Interviewer: What surface does this antibody Fv cover?

Designer: It sits on a helical stretch of the ribonuclease P protein component from Aquificota, along with neighboring strands and loops, a surface rich in lysine and arginine. All structures and changes in binding here are computed, not measured.

Interviewer: The target sequence is: METLKSPYIRSLLKEGRLIKTDYMIALFRKNNLGRPRFAFIISRKFSKKAVDRNRTKRIIKEALRLYGETLKNMGYDIALIPKKNILGKKTQDLYRDIKLIEKKLEEDAEKIAD

The starting heavy and light chains are: VH: QVQLVQSGAEVKKPGASVKVSCKASGYNITDYGMNWMRQAPGQGLEWMGWIAAVLDEPTYADKFQGRVTFTLDTSISTAYMELSRLRSDDTAVYYCARTGSSGHYDAYWGQGTLVTVSS VL: DVVMTQSPLSLPVTLGQPASISCRSSQSLLDDGGITELHWYLQKPGQSPQLLIYLVSNRASGVPDRFSGSGSGTDFTLKISRVEAEDVGVYYCMQNLDGRETFGQGTKLEIK

In silico complex, binder last:
């Protein structure tokens, strides 16, 4: 799973299109790589406990691996920002979130560019 | 239709502050970031920074750090730019601009707000 | 900071003749995602800037095909194949490599 580099995270957060899901917000923008890159925006404002931040990142990554089959072939940079209500959830609770993100990216990929 | 309508022209004295509003319609202001630019008379465009509802704090261009504040009031779909400790060389037209649907560029611009700083 | 340098700064052109505007950046505008973040704007007299060309060579909606953009790395060009009266204004290149925008100084196109 490829990670987005720091300077391009700021650009994505400024200009990315937003998807609201049950447990996280996704921001996305096309790249020209033919493969996805991810940024996980999990701050101390989300939780002051490092264990919470690390577990949250782990379950999101695992959900992407398990449920994000279509995403693997899509040229998008994606920032994922967990909502506080993700605390205490498990990987499988994120199924709907990942599938909604995939659906929105598929719809975006089918549009003719301006 | 995406539209950005800015507040009217202002005349200020050096040392004062100015707050320019930018009212958005035709989209949800929380879905995209907002850039601020200015243009001194007869001069080129200068980027001042940007704000987005999904982030904890705005980004400011280094030149304006410490003098400019961006805020959002999402209940009335309005972005604000406040510039303090005004100098005569802050005389400019100030613009808000939203990115295009694909990002990368400033697709939708406000009409501009002339701020004149004179003693 | 990425510095954008335009040439010429003043461009008088006879109606119907071609025009060419150069833009150079102080560093490559190709990001590590394979996107070149170079855009062109036109500011007609008394108006706000409007997008003309995005991502080097793509015309914005409603822009006539007499406008074309090209270039790579640090060197970019905007061309107008046949200048019309409505093309009068100031042309700006802009970079957005990392979300921190910088503009060229502008090129004022006039009919002579």

Numbering runs sequentially along each chain, without an antibody scheme. What happens in the first round, light D32E?

Designer: Light Asp32 rests against target Tyr8, shares a backbone hydrogen bond with it, and forms a salt bridge with target Arg37. With glutamate, predicted affinity is lower, so the starting design remains the incumbent, our best so far. No reliable pose emerges, but the charge is unchanged, which suggests that length matters.

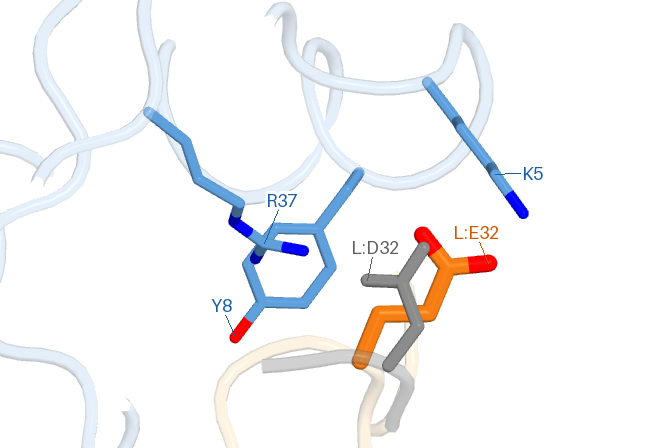
Light D32E is shown with the old side chain in gray, the new one in orange, and target Lys5, Tyr8 and Arg37 in blue. Only one of the repeated predictions is pictured each time, with dashes for its possible hydrogen bonds; the description keeps to bonds found in a majority of the models.

Interviewer: What about heavy G33L?

Designer: Heavy Gly33 only grazes target Lys14. The replacement is predicted to diminish binding greatly and is dropped. The complex cannot be modelled with confidence; leucine may be too bulky here.

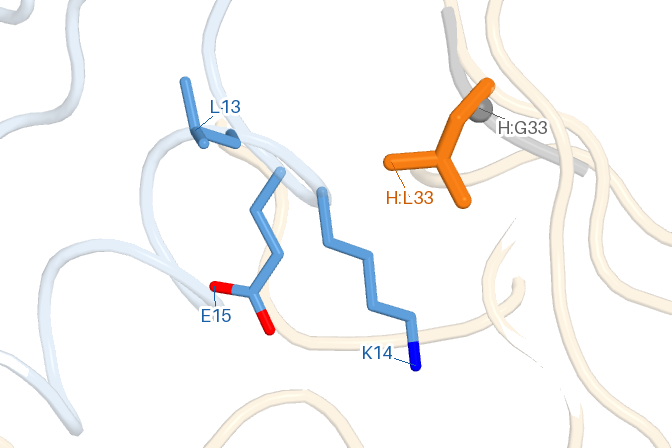
Heavy G33L is shown with target Leu13, Lys14 and Glu15.

Interviewer: And heavy S101F?

Designer: Heavy Ser101 lightly brushes target Arg17 and Asp114. Phenylalanine is expected to hurt, so the incumbent stays. It lies against target Arg17 and Lys111 and makes a backbone hydrogen bond to Asp114. Elsewhere, heavy Asp56 gains a hydrogen bond to target Ser43, while light Asp32 loses its bond to target Tyr8. These mixed changes don't clearly explain the result.

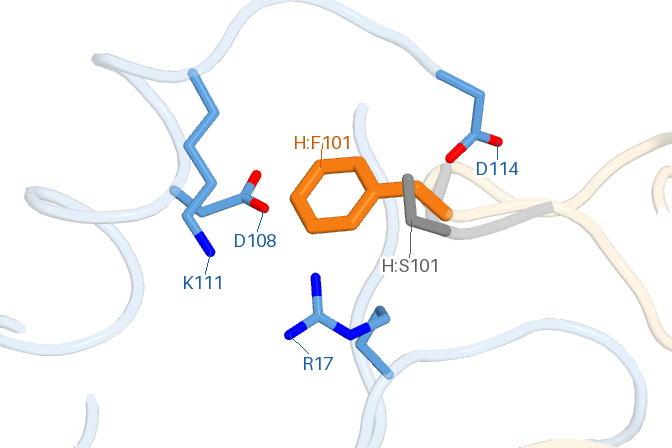
Heavy S101F is shown with target Arg17, Asp108, Lys111 and Asp114.

Interviewer: How does light D98Q fare?

Designer: Light Asp98 forms a salt bridge with target Arg10. The variant is expected to be a stronger binder and becomes the incumbent. Glutamine settles against target Tyr8, though light Asp32 loses its backbone bond there. Target Arg10 now hydrogen-bonds to heavy Thr59 and is no longer close to light Arg100. Easing that repulsion may outweigh the lost salt bridge.

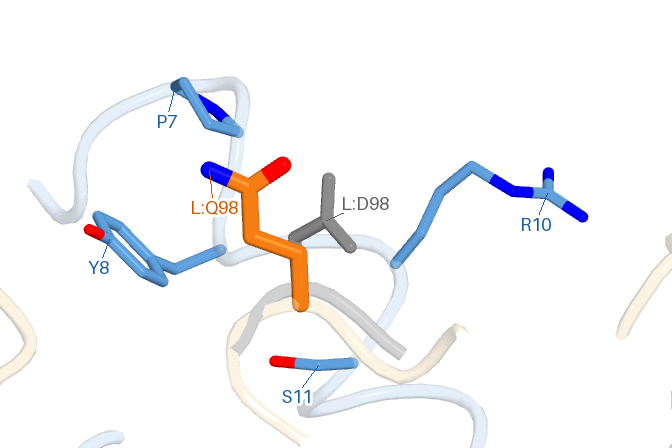
Light D98Q is shown with target Pro7, Tyr8, Arg10 and Ser11.

Interviewer: What does heavy T30S do on that background?

Designer: Heavy Thr30 has only glancing contact with target Leu18 and Lys20. Predicted affinity is about the same, and threonine stays. Serine still brushes Leu18, and light Ser61 gains a backbone hydrogen bond with target Asp114. Threonine's methyl group probably contributes little.

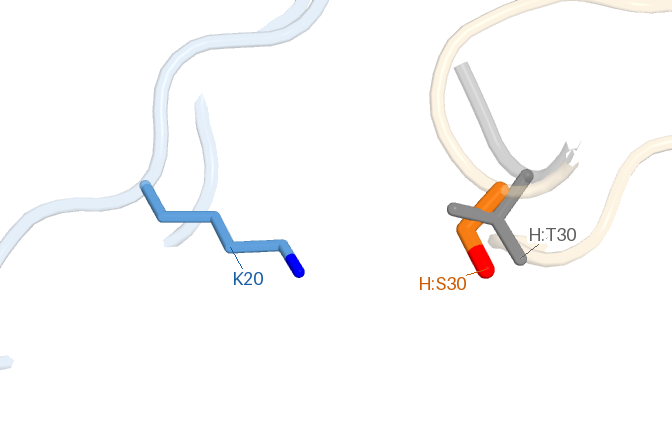
Heavy T30S is shown with target Lys20.

Interviewer: And heavy G33V?

Designer: This again replaces the glycine that skims target Lys14. The predicted effect is negative, and the incumbent holds. Valine presses against Lys14 and light Asp31 gains a salt bridge with target Arg29, but heavy Thr59 loses its bond to target Arg10. A branched side chain may fit only by shifting the interface.

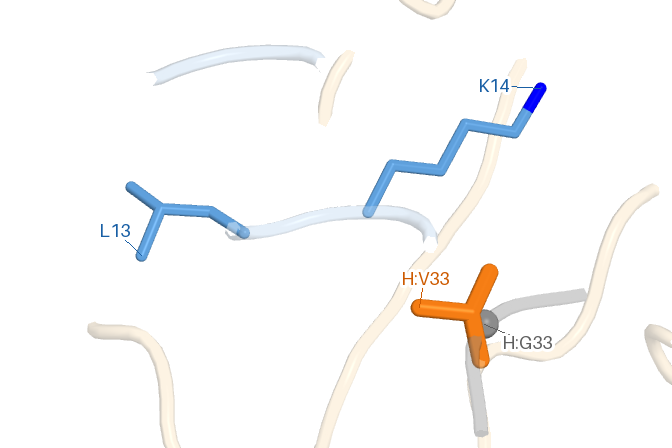
Heavy G33V is shown with target Leu13 and Lys14.

Interviewer: What comes of light N96D?

Designer: Light Asn96 hydrogen-bonds to target Lys14 and Glu15. Predicted affinity is far lower with aspartate, which is discarded. It forms a salt bridge with Lys14 but puts negative charge beside Glu15. A neutral amide can serve both oppositely charged neighbors, so losing its hydrogen-bond donor and adding repulsion probably explains the cost.

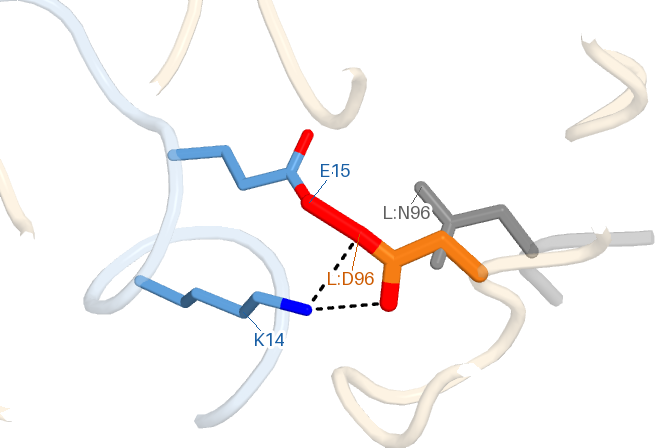
Light N96D is shown with target Lys14 and Glu15.

Interviewer: How about heavy V54G?

Designer: In the incumbent, heavy Val54 nestles against target Leu18 and Leu27. The variant is expected to be a weaker binder, so valine stays. Glycine makes no lasting contact, while heavy Thr59 lets go of target Arg10 and light Gln98 of target Tyr8. Uncovering the hydrophobic strand residues is a likely cause.

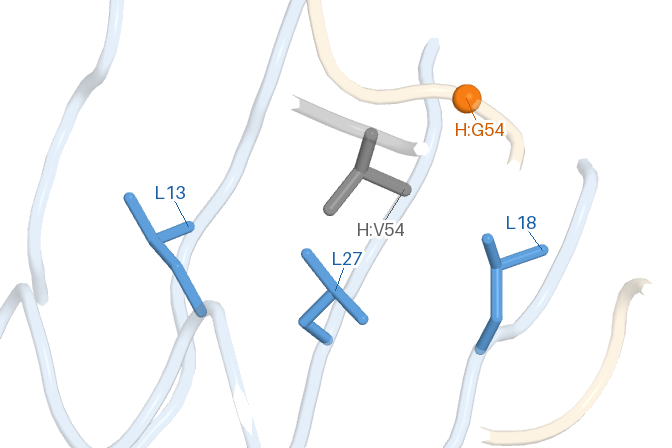
Heavy V54G is shown with target Leu13, Leu18 and Leu27.

Interviewer: What happens in the round with light G33T?

Designer: Light Gly33 hydrogen-bonds to target Asn32, backbone to backbone. Threonine is expected to hurt badly and is not kept. There is no dependable pose to inspect, but the loop may need a backbone shape that glycine adopts more easily.

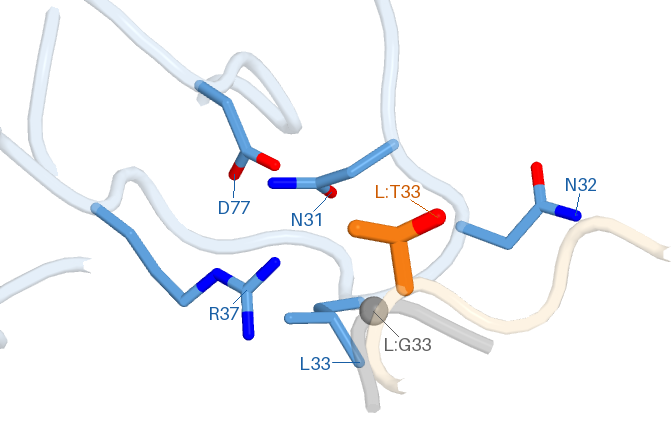
Light G33T is shown with target Asn31, Asn32, Leu33, Arg37 and Asp77.

Interviewer: And heavy D31R?

Designer: Heavy Asp31 just reaches target Gly16 and Leu18. The replacement is predicted to diminish binding, leaving the incumbent in place. Arginine leans on Leu18, which doesn't explain the loss. Added positive charge may be unwelcome on so basic a surface.

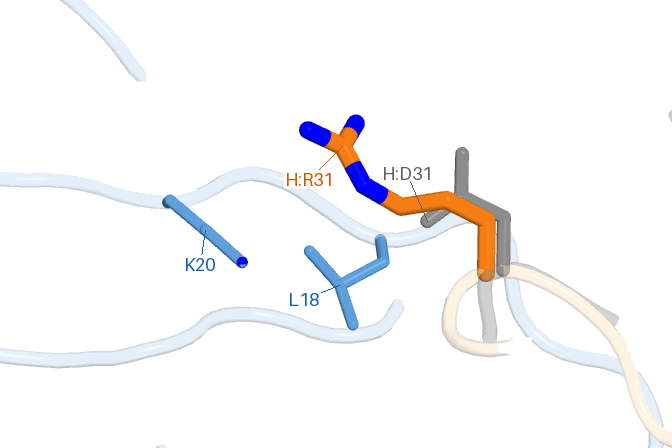
Heavy D31R is shown with target Leu18 and Lys20.

Interviewer: What does light I35H do?

Designer: Light Ile35 lies against target Asn31. Predicted affinity is lower with histidine, so isoleucine remains. The ring touches both target Asn31 and Asn32, but may fit less snugly or cost more to strip of water.

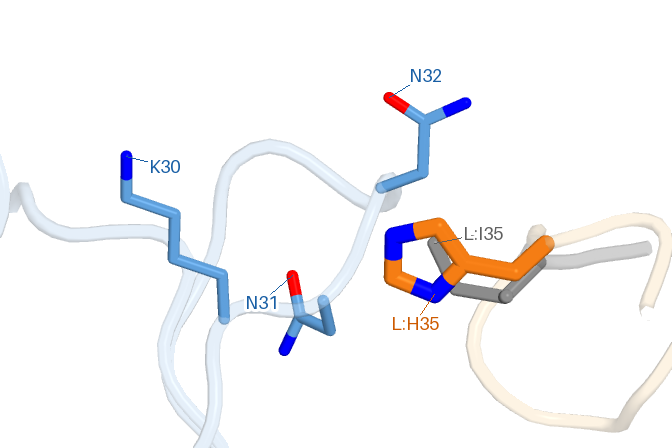
Light I35H is shown with target Lys30, Asn31 and Asn32.

Interviewer: How does light G33M fare?

Designer: This replaces the glycine whose backbone pairs with target Asn32. The predicted effect is strongly negative, and the incumbent stands. The pose is again uncertain. Since both branched threonine and flexible methionine fare poorly, there may be little tolerance for a side chain here.

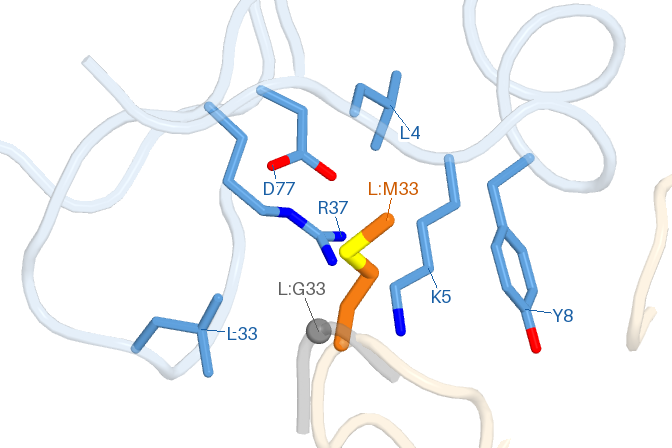
Light G33M, laid onto the earlier design's pose, is shown with target Leu4, Lys5, Tyr8, Leu33, Arg37 and Asp77.

Interviewer: And heavy G33S?

Designer: Heavy Gly33 still makes only faint contact with target Lys14. Serine is predicted to boost binding and joins light D98Q in the incumbent. It sits against Lys14 and hydrogen-bonds to that residue's backbone. The site seems to suit a small polar group, whereas valine and leucine add bulk without a hydroxyl.

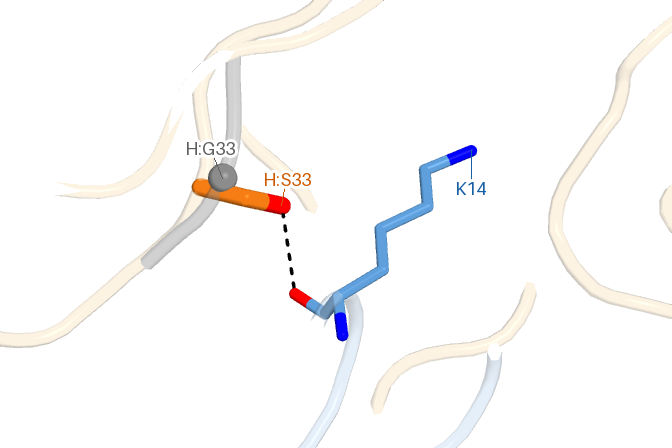
Heavy G33S is shown with target Lys14.

Interviewer: What about heavy Y32G?

Designer: Heavy Tyr32 scarcely meets target Arg17. Predicted affinity is essentially unchanged, and tyrosine is retained. Glycine has no stable contact. Heavy Tyr105 gains contacts with target Glu15 and Arg29, and light Glu37 forms a salt bridge with Arg29. Meanwhile, heavy Val54 leaves target Leu18 and Leu27, and heavy Ser101 loses a backbone bond to target Asp114. The gains and losses may cancel.

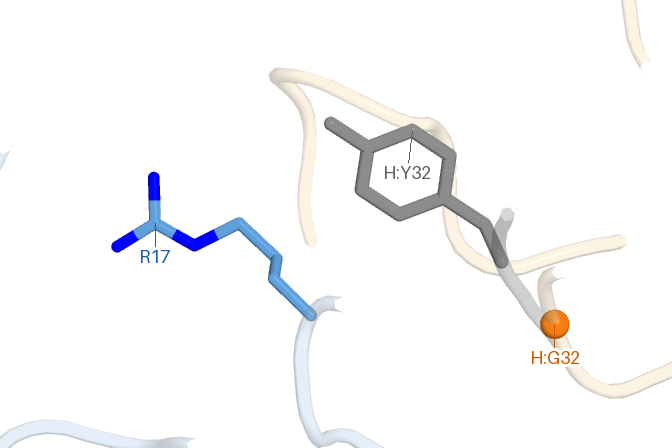
Heavy Y32G is shown with target Arg17.

Interviewer: What comes of heavy A52L?

Designer: Heavy Ala52 has no consistent contact with the target. Leucine is expected to help and is carried forward. It only brushes target Leu13 and Leu27, but heavy Trp50 gains contact with Leu13, while heavy Val54 loses Leu27. Leucine may fill out this hydrophobic cluster, though the contacts leave that uncertain.

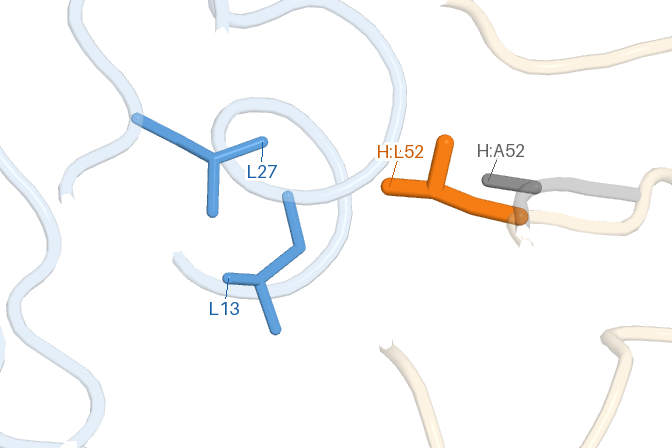
Heavy A52L is shown with target Leu13 and Leu27.

Interviewer: Which design ranks highest overall?

Designer: The one combining heavy G33S/A52L with light D98Q. Its predicted affinity is far higher than the starting design's, and its interface is modelled with confidence.

Its sequence is: VH: QVQLVQSGAEVKKPGASVKVSCKASGYNITDYSMNWMRQAPGQGLEWMGWILAVLDEPTYADKFQGRVTFTLDTSISTAYMELSRLRSDDTAVYYCARTGSSGHYDAYWGQGTLVTVSS VL: DVVMTQSPLSLPVTLGQPASISCRSSQSLLDDGGITELHWYLQKPGQSPQLLIYLVSNRASGVPDRFSGSGSGTDFTLKISRVEAEDVGVYYCMQNLQGRETFGQGTKLEIK

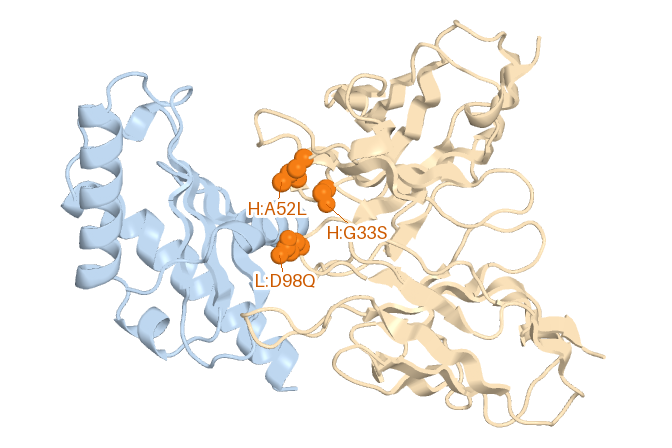
The final complex is shown with the target in pale blue, the binder in pale orange, and heavy G33S/A52L and light D98Q as orange spheres.

Interviewer: So what does this target want from a binder?

Designer: The predictions favor a polar network around target Lys14: hydrogen bonds from heavy Ser33 and Asn35, light Asn96 and the backbone of light Gly99, plus a salt bridge from light Glu101. Heavy position 33 does best small and polar, and light 96 as a neutral amide that also bonds to target Glu15.

They also favor hydrophobic side chains at heavy 50, 52, 54 and 55, over the patch around target Leu13, Leu18 and Ile25. Light Gln98 suits target Pro7 and Tyr8, and light Ile35 suits target Asn31. Aspartates at light 32 and heavy 56 pair with target Arg37 and Lys45, respectively.

They argue against replacing light Gly33, lengthening light Asp32, or stripping the side chain from heavy Val54. Nor do they favor hydrophobic bulk at heavy 33 or 101, arginine at heavy 31, or more negative charge beside target Glu15, even when those replacements add contacts.